The target is a type II bacterial toxin-antitoxin system ParE-like toxin domain-containing protein.

Target sequence: MIVKQSGIFSRRVKKLHPAEKQALDDVVKVIIEDPAIGELKVGDLTGVQVYKYKHKAQQNLLAYRFVEEELILTLLALGSHENFYRDLKKQ

Starting antibody Fv, numbered sequentially along each chain: VH: QVQLVQSGAEVKKPGASVKVSCKAFGYTFDYHSIHWVRQAPGQGLEWVGWIQPLRDTTRYAQKFQGRVTMTRDTSISTAYMELSRLRSDDTAVYYCARRFIRGGRLDVSWGQGTMVTVSS VL: DIQMTQSPSSVSASVGDRVTIACQASQYISNKLNWYQQRPGKAPQLLIYKASSLQSGVPSRFSGSGSGTDFTLTINSLQPEDFATYYCQQYYEQVFTFGGGTKLEIK

Structure prediction before any mutation:
């Protein structure tokens, strides 16, 4: 499987503390092992999946796109509230 | 090599709760979802829900929302499904199953099933 | 939740026959469909995933086709061990619904 990152996702990850980055890395491994686990979005975000997870009681949203025929997983956005969807739609 | 071992059969009265366990062997428990599927005698398979053990993420079928709770104890690689306010039509074999994808190939491993009987 | 409708609910066939089983989703599910075989008293076994990909160890007489909402499982040249119940299951969204099942009986 090929894992790619959007520019927005990469910039958000650079701002994470080490514990937050470890939690994200573990969650990405979960998605790699079963990309079907994320909620499929509709409308403007058709083809995007969102996986919700908690880290130290904070809810995080991870957006990705999986092209199964190509085995390509693209990490699109990471956030904890409404700026997440705003950032995701800029892609 | 993957093995899922479920708790033994249960007999319950209407209105009670039941908690079925599923202990996992042969893989890293935290990274793969556990699905719960039930089958009433002579009937088809019915998906109940899944739990992802790493961060305790769950999703339930609408039919069971409000009556089912899925939990886990990662220290003993065990998932649980609790069903409350039992009715006679909850009588079924309850299976746990582990789902994951490797190299584009889907793998599903099943527990042996747990018979839950609800009778007055 | 996405509803999955299987037909027929049962079929009688002989060894050597070709059998087809249909599964219809209540909405678009791409190719995100599994087929399972279940023998009496046993847990289900995965036969096919992604609508048409055979699981390891599954005989080539099994095949799956379809995309979108309409899917089929075909068994060419039935063998005695193929008499079982077959289920489709969608995994397009986070709710993994099964079809009602098709019981394949020996004639």
């Amino acid at each position: 499987m090929i894992v790619k990152q959007s520019g927005i996702f990469s910039r958000r990850v650079k701002k994470l503390h080490p514990a937050e980055k470890q939690a994200l890395d573990d969650v990405v491994k979960v998605i790699i092992e079963d990309p079907a686990i994320g909620e499929l979005k509709v409308g403007d975000l058709t083809g995007v999946q969102v996986y919700k997870y908690k880290h130290k009681a904070q809810q995080n949203l991870l957006a990705y796109r999986f092209v199964e025929e190509e085995l390509i997983l693209t990490l699109l956005a990471l956030g904890s509230h409404e700026n997440f969807y705003r950032d995701l739609k800029k892609q | 090599q993957v093995q899922l071992v479920q708790s033994g059969a249960e007999v319950k009265k209407p209105g009670a709760s039941v908690k079925v366990s599923c202990k996992a062997f042969g893989y890293t428990f935290d990274y793969h979802s556990i699905h719960w599927v039930r089958q009433a005698p002579g009937q088809g398979l019915e998906w109940v829900g899944w739990i992802q053990p790493l961060r305790d993420t769950t999703r339930y079928a609408q039919k069971f929302q409000g009556r089912v709770t899925m939990t886990r104890d990662t220290s003993i690689s065990t998932a649980y499904m609790e069903l409350s306010r039992l009715r006679s039509d909850d009588t079924a074999v309850y299976y746990c199953a582990r789902r994951f994808i490797r190299g584009g190939r889907l793998d599903v491993s099943w527990g042996q099933g747990t018979m839950v009987t609800v009778s007055s | 939740d996405i509803q999955m409708t299987q037909s027929p609910s049962s079929v009688s066939a002989s060894v050597g026959d070709r059998v087809t089983i249909a599964c219809q989703a209540s909405q678009y599910i791409s190719n995100k469909l599994n087929w399972y075989q279940q023998r009496p008293g046993k847990a289900p076994q995965l036969l096919i995933y992604k609508a048409s990909s055979l699981q390891s160890g599954v005989p080539s007489r099994f095949s799956g086709s379809g995309s979108g909402t309409d899917f089929t499982l075909t068994i060419n040249s039935l063998q005695p061990e193929d008499f079982a119940t077959y289920y489709c299951q969608q995994y397009y969204e986070q709710v993994f619904t099964f079809g009602g099942g098709t019981k394949l009986e020996i004639k």

All structures and binding outcomes here are computed predictions, and none has been checked by experiment.

## Candidate 1

Heavy-chain p.Gln52Ala and p.Arg55Thr shorten a glutamine resting on target Val30 and Ile37 and an arginine against target Ala23 and Tyr53. The candidate is predicted to bind far more weakly than the start. No reliable complex emerges, leaving the cause unclear.

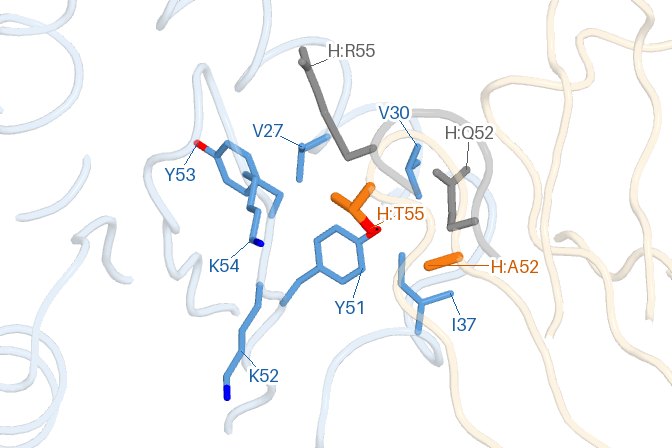
Heavy-chain p.Gln52Ala and p.Arg55Thr (old side chains gray, new orange) near target Val30, Ile37 and Tyr53 (blue). In every panel, a dashed line is a polar contact in that particular model; a bond that most other predictions lack is treated as absent in the text.

## Candidate 2

Heavy-chain p.Ile101Phe replaces an isoleucine sharing a backbone hydrogen bond with target Glu33, while light-chain p.Glu93Asn replaces a glutamate without steady contacts. The calculation strongly favors the pair, which becomes the running best. The phenylalanine keeps the bond and reaches target Pro35, Phe66 and Glu68. The asparagine hydrogen-bonds to the target Leu40 backbone, and heavy-chain His32 to target Glu33. Added packing and less negative charge near an acidic surface may both help.

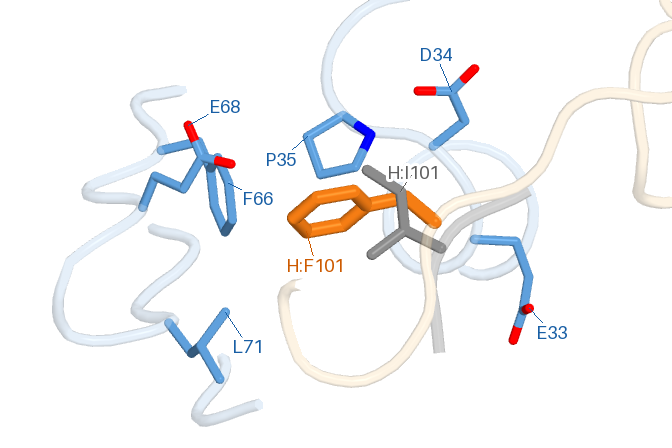
Heavy-chain p.Ile101Phe with target Glu33, Pro35, Phe66 and Glu68.

## Candidate 3

Heavy-chain p.Tyr31Gly removes a tyrosine that hydrogen-bonds to target Asp26 and lies against Lys29. Light-chain p.Gln94His replaces a glutamine bonded to the target Ile37 backbone. Much weaker binding is predicted. Glycine only grazes the target helix, histidine packs without the bond, and light-chain Asn93 releases target Leu40, suggesting that two patches suffer.

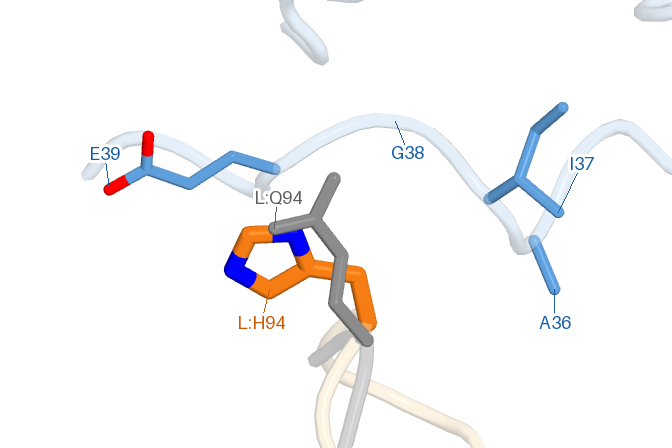
Light-chain p.Gln94His beside target Ile37, Gly38 and Glu39.

## Candidate 4

Heavy-chain p.Phe101Arg replaces the ring against target Pro35, Phe66 and Glu68, and light-chain p.Tyr91Met replaces one skimming target Ala36. This pair is strongly disfavored by the calculation. No dependable pose results, though a charged side chain may suit the partly nonpolar patch poorly.

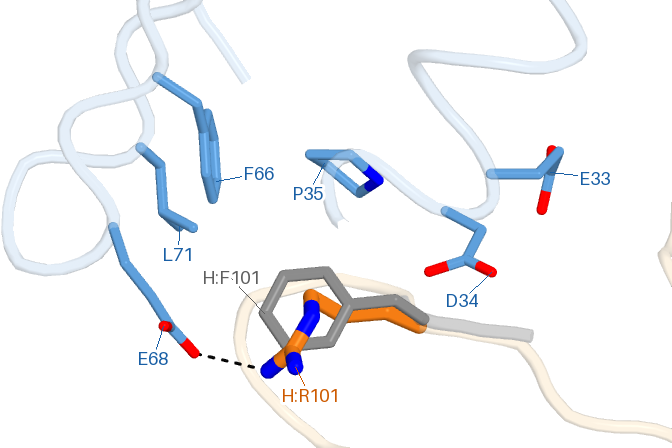
Heavy-chain p.Phe101Arg with target Pro35, Phe66 and Glu68.

## Candidate 5

Heavy-chain p.Gln52Phe and p.Thr57Tyr put rings where glutamine meets target Val30 and Ile37 and threonine hydrogen-bonds to target Tyr51. The candidate is predicted to bind much more weakly. It cannot be placed with confidence, perhaps because the rings crowd the interface.

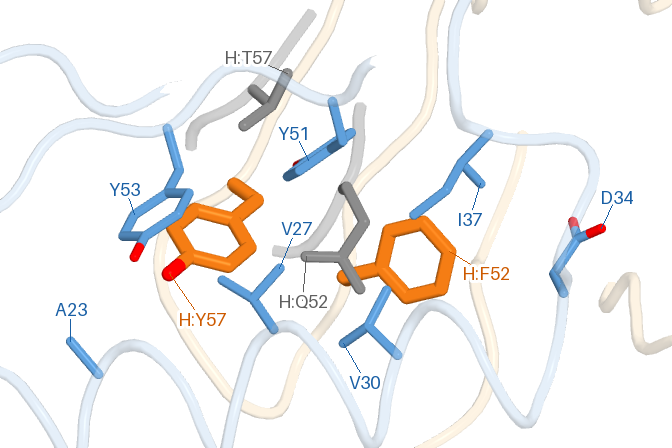
Heavy-chain p.Gln52Phe and p.Thr57Tyr near target Val30, Ile37 and Tyr51.

## Candidate 6

Heavy-chain p.Arg55Thr, at the contact with target Ala23 and Tyr53, accompanies light-chain p.Tyr92Trp, at the contact with target Leu40. Predicted to bind more tightly, this becomes the running best. Threonine hydrogen-bonds to target Tyr51 and still meets Tyr53, tryptophan covers target Leu40, and heavy-chain Phe100 now touches target Glu33. Either change could supply the gain, and threonine's acceptance here casts suspicion on the alanine in candidate 1.

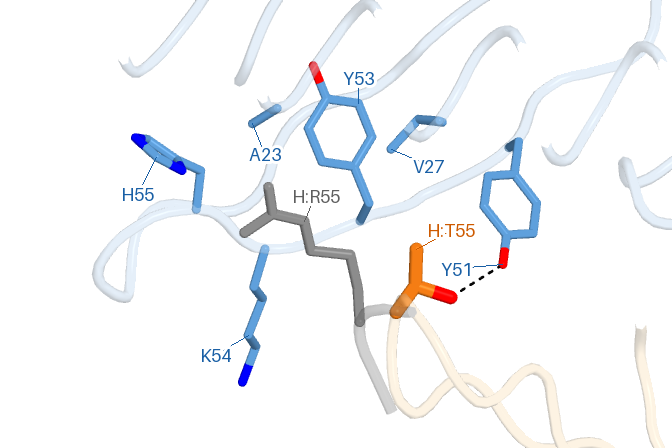
Heavy-chain p.Arg55Thr with target Ala23, Tyr51 and Tyr53.

## Candidate 7

Heavy-chain p.Arg102His and p.Gly103Pro replace an arginine salt-bridged to target Glu33 and a glycine grazing target Leu71. Predicted binding is essentially unchanged, so the running best stays. The bridge disappears, but proline and heavy-chain Phe101 settle against target Leu71, possibly compensating.

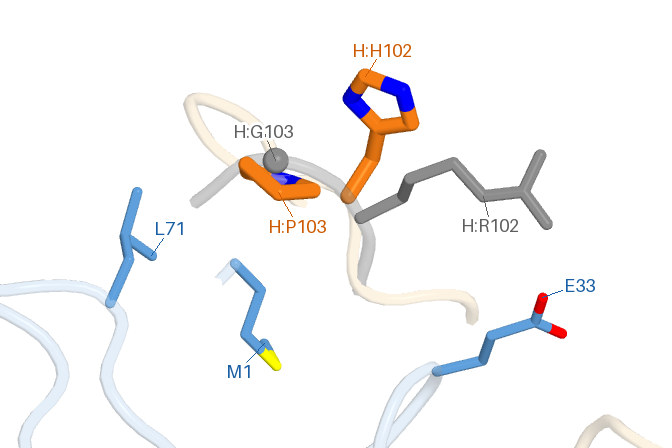
Heavy-chain p.Arg102His and p.Gly103Pro near target Glu33 and Leu71.

## Candidate 8

Heavy-chain p.Tyr31Ala removes the ring on target Asp26 and Lys29, while heavy-chain p.Ser33Thr alters a serine with no lasting contact. The calculation strongly disfavors them. Threonine hydrogen-bonds to target Asp34, apparently too little to offset an alanine that scarcely reaches the helix.

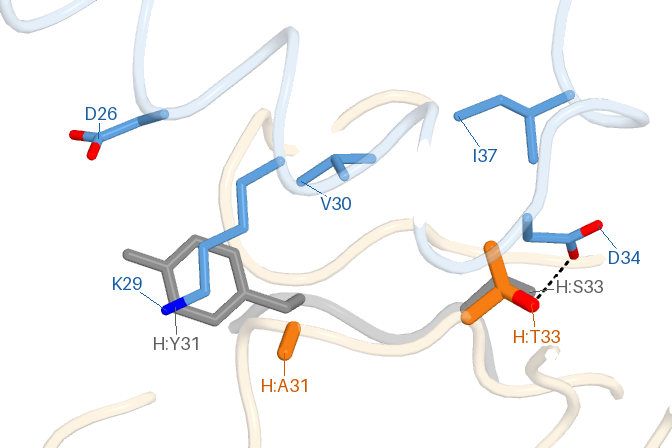
Heavy-chain p.Tyr31Ala and p.Ser33Thr with target Asp26, Lys29 and Asp34.

## Candidate 9

Heavy-chain p.Leu54Asn and p.Thr57Phe replace a leucine against target Asp26 and Val30 and the threonine bonded to target Tyr51. Binding is predicted to be far weaker. Both new residues make only glancing contact, and heavy-chain Arg102 loses its salt bridge. Polar asparagine probably substitutes poorly for leucine, and the ring may not fit.

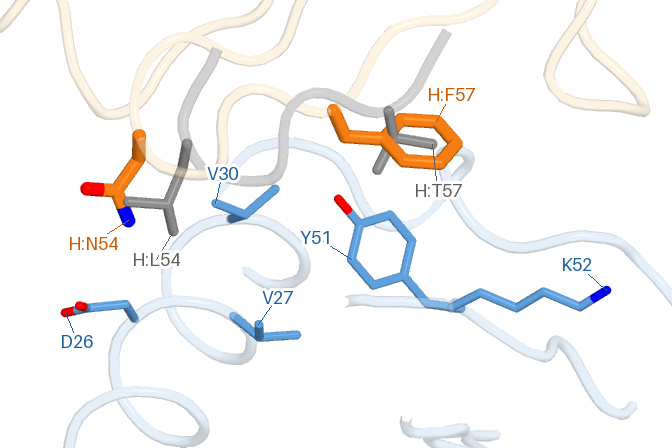
Heavy-chain p.Leu54Asn and p.Thr57Phe near target Asp26, Val30 and Tyr51.

## Candidate 10

Heavy-chain p.Phe100Thr removes a ring touching target Glu33, and light-chain p.Asn93Asp puts a charge on the residue bonded to the target Leu40 backbone. The calculation shows no real preference, and neither change is kept. Both contacts fade, suggesting that neither is essential.

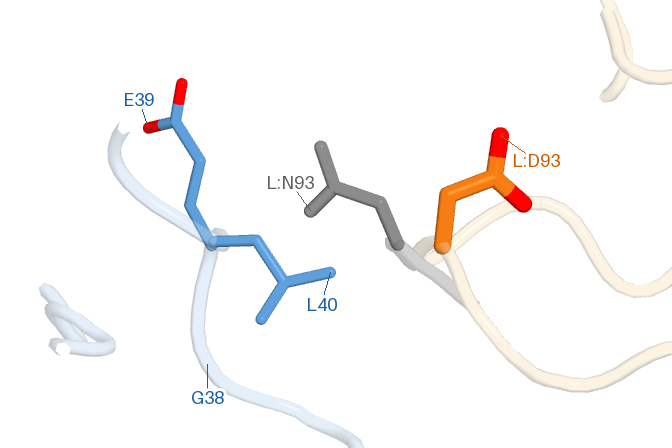
Light-chain p.Asn93Asp beside target Glu39 and Leu40.

## Candidate 11

Heavy-chain p.Arg102Lys and p.Gly104Met replace the arginine paired with target Glu33 and a glycine brushing target Leu71. This candidate is predicted to bind more weakly. Lysine finds no steady partner, while methionine rests on target Leu71. Since candidate 7 tolerates losing the bridge, the cost may partly reflect reduced loop flexibility at position 104.

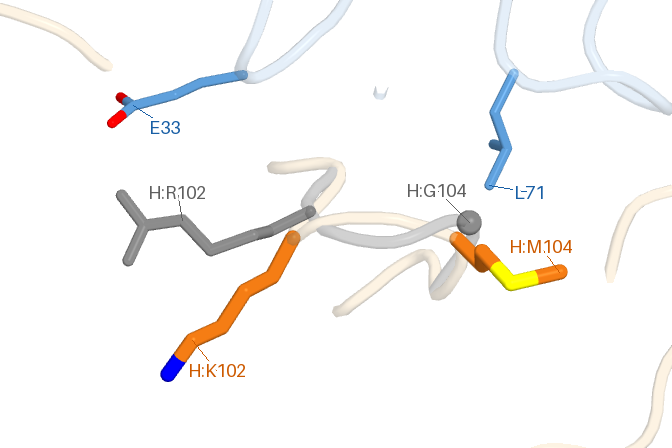
Heavy-chain p.Arg102Lys and p.Gly104Met with target Glu33 and Leu71.

## Candidate 12

Heavy-chain p.Arg99Trp replaces the salt-bridge partner of target Asp34, and light-chain p.Gln94Ile replaces the amide bonded to the target Ile37 backbone. The pair is disfavored by the calculation. Both links vanish, likely outweighing isoleucine's contact with target Glu39 and a new hydrogen bond from heavy-chain Ser33 to target Asp34.

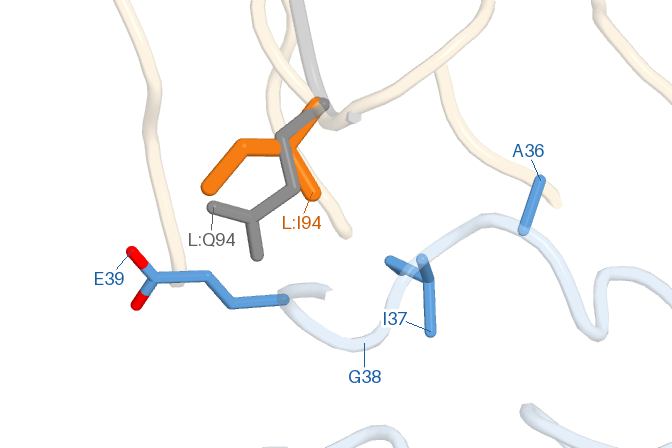
Light-chain p.Gln94Ile near target Ile37, Gly38 and Glu39.

## Candidate 13

Heavy-chain p.Gln52Leu and p.Phe101Val replace the glutamine on target Val30 and the phenylalanine spanning target Asp34, Pro35, Phe66 and Glu68. The result is predicted to bind far more weakly. Leucine retains its contact, but valine meets only target Glu33 and Asp34 and loses the backbone bond. Neighboring contacts also lapse, suggesting poorer seating overall.

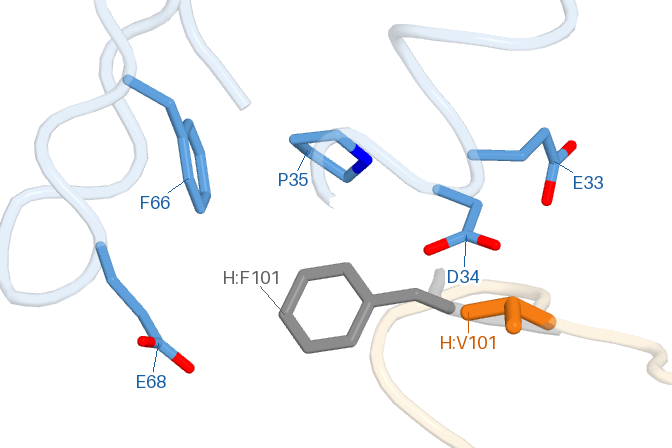
Heavy-chain p.Phe101Val with target Glu33, Asp34, Pro35 and Phe66.

## Candidate 14

Heavy-chain p.Tyr31Gln and p.Leu54Phe alter two residues that share target Asp26 and touch target Lys29 and Val30, respectively. The calculation heavily disfavors the combination. Phenylalanine spreads onto target Tyr51 and Tyr53, but glutamine hardly engages and heavy-chain Thr55 loses target Tyr51. Broader packing seemingly cannot replace the lost interactions.

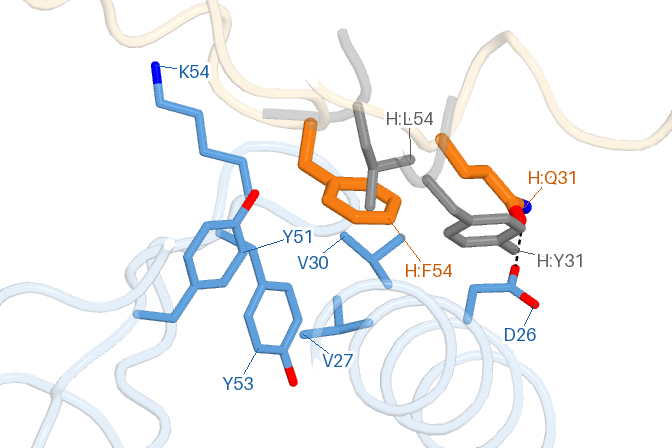
Heavy-chain p.Tyr31Gln and p.Leu54Phe near target Asp26, Val30 and Tyr51, with the old binder overlaid on the new pose.

## Candidate 15

Heavy-chain p.Tyr31Phe and p.His32Gly replace residues hydrogen-bonded to target Asp26 and Glu33, respectively. Predicted binding is much weaker. No trustworthy structure is available, but losing both the hydroxyl and the imidazole plausibly loosens the hold on the helix.

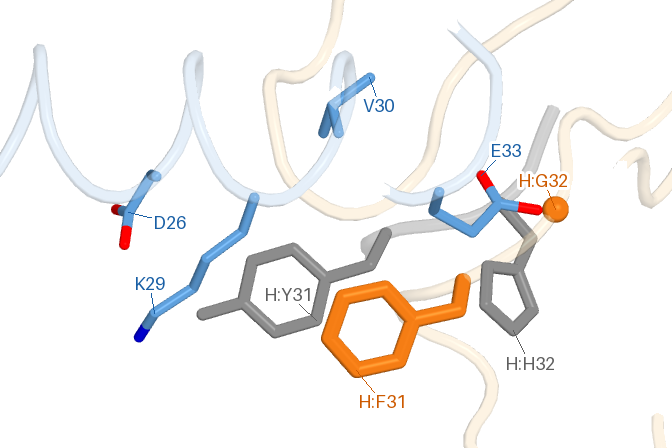
Heavy-chain p.Tyr31Phe and p.His32Gly with target Asp26, Lys29 and Glu33.

## Candidate 16

Heavy-chain p.Tyr31Lys replaces the tyrosine on target Asp26 and Lys29, and light-chain p.Tyr91Met the one grazing target Ala36. The candidate is predicted to bind more weakly. Lysine lies against target Val30 without pairing with Asp26, and methionine has no stable contact. Positive charge appears to be no substitute for the heavy-chain tyrosine.

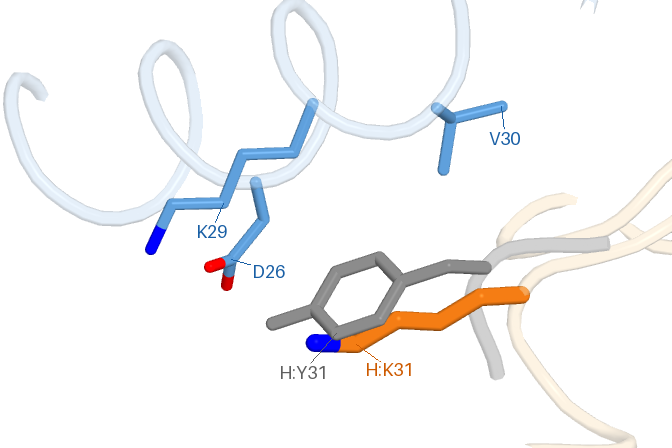
Heavy-chain p.Tyr31Lys near target Asp26, Lys29 and Val30.

## Candidate 17

Heavy-chain p.Phe101Glu and p.Arg102Asn replace residues holding target Glu33 through a backbone bond and a salt bridge, respectively. They are strongly disfavored by the calculation. Both new residues only skim the surface, the binder shifts, and heavy-chain Tyr31 leaves target Asp26 and Lys29. Repulsion from target Glu33 and Asp34 is a likely contributor.

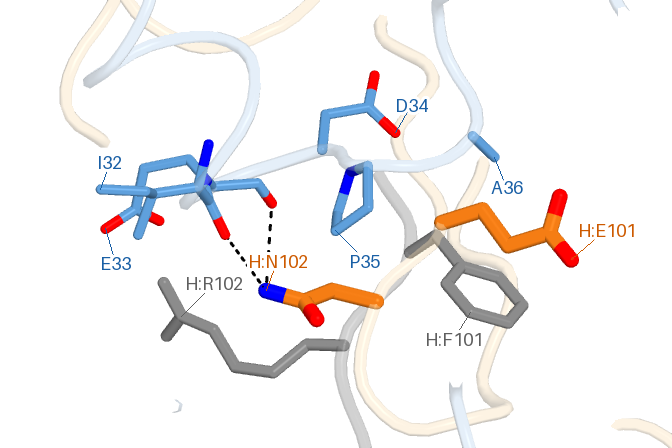
Heavy-chain p.Phe101Glu and p.Arg102Asn near target Glu33, Asp34 and Pro35, with the old binder overlaid on the new pose.

## Candidate 18

Heavy-chain p.Thr57Leu and p.Phe100Ser replace the threonine bonded to target Tyr51 and the ring on target Glu33. The pair is predicted to bind more tightly and becomes the running best. Leucine lies against target Tyr51 without a hydrogen bond, and serine makes little contact. Heavy-chain Arg102 gains packing and a backbone bond with target Glu33, while heavy-chain Phe101 leaves target Pro35, Phe66 and Glu68. Nonpolar packing by leucine or a reseated loop could explain the gain.

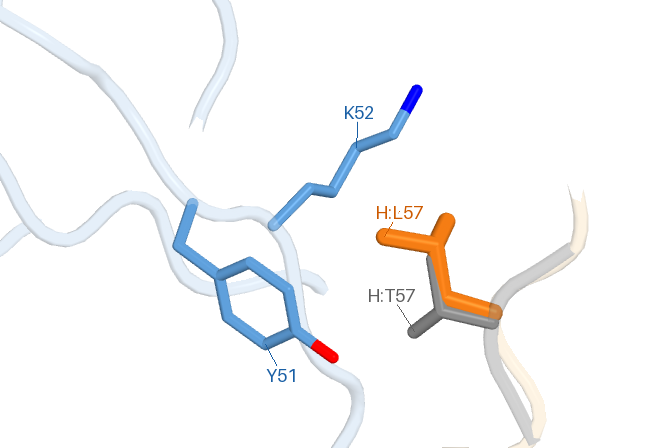
Heavy-chain p.Thr57Leu beside target Tyr51 and Lys52.

## What the predictions favor

Candidate 18 is the overall best and is predicted to bind far more tightly than the start. It carries heavy-chain p.Arg55Thr, p.Thr57Leu, p.Phe100Ser and p.Ile101Phe, with light-chain p.Tyr92Trp and p.Glu93Asn.

Final sequence: VH: QVQLVQSGAEVKKPGASVKVSCKAFGYTFDYHSIHWVRQAPGQGLEWVGWIQPLTDLTRYAQKFQGRVTMTRDTSISTAYMELSRLRSDDTAVYYCARRSFRGGRLDVSWGQGTMVTVSS VL: DIQMTQSPSSVSASVGDRVTIACQASQYISNKLNWYQQRPGKAPQLLIYKASSLQSGVPSRFSGSGSGTDFTLTINSLQPEDFATYYCQQYWNQVFTFGGGTKLEIK

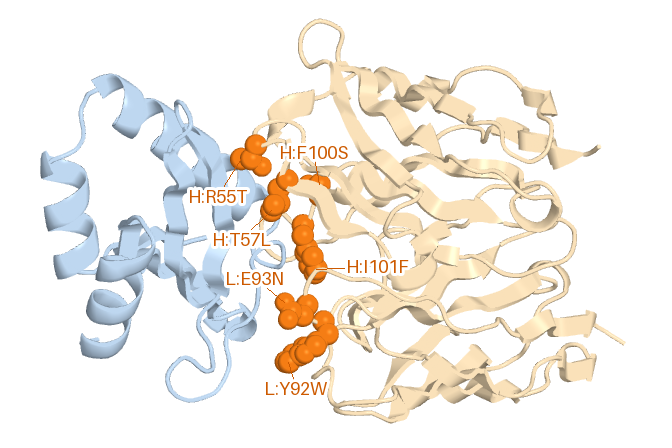
The final complex, with the target pale blue, the binder pale orange and side chains differing from the start as orange spheres.

Because the changes come in pairs, individual preferences are inferred. Along the target helix and Ile37, the predictions favor keeping heavy-chain Tyr31 for its ring and hydroxyl, polar His32 and Gln52, and aliphatic Leu54, alongside the untested Trp50. At target Tyr51, they favor a small hydrogen-bonding residue at heavy-chain 55 and leucine at 57.

Acidic target Glu33 and Asp34 suit heavy-chain Arg99 and Arg102, with aromatic Phe101 bonding through its backbone, while position 100 can be small. The target loop from Ile37 to Leu40 suits an aromatic at light-chain 92 and amides at 94 and, less strictly, 93.

The predictions disfavor pairs that replace heavy-chain Tyr31 or Gln52, put rings at heavy-chain 54 or 57, make heavy-chain 101 small or charged, or remove the light-chain Gln94 hydrogen bond.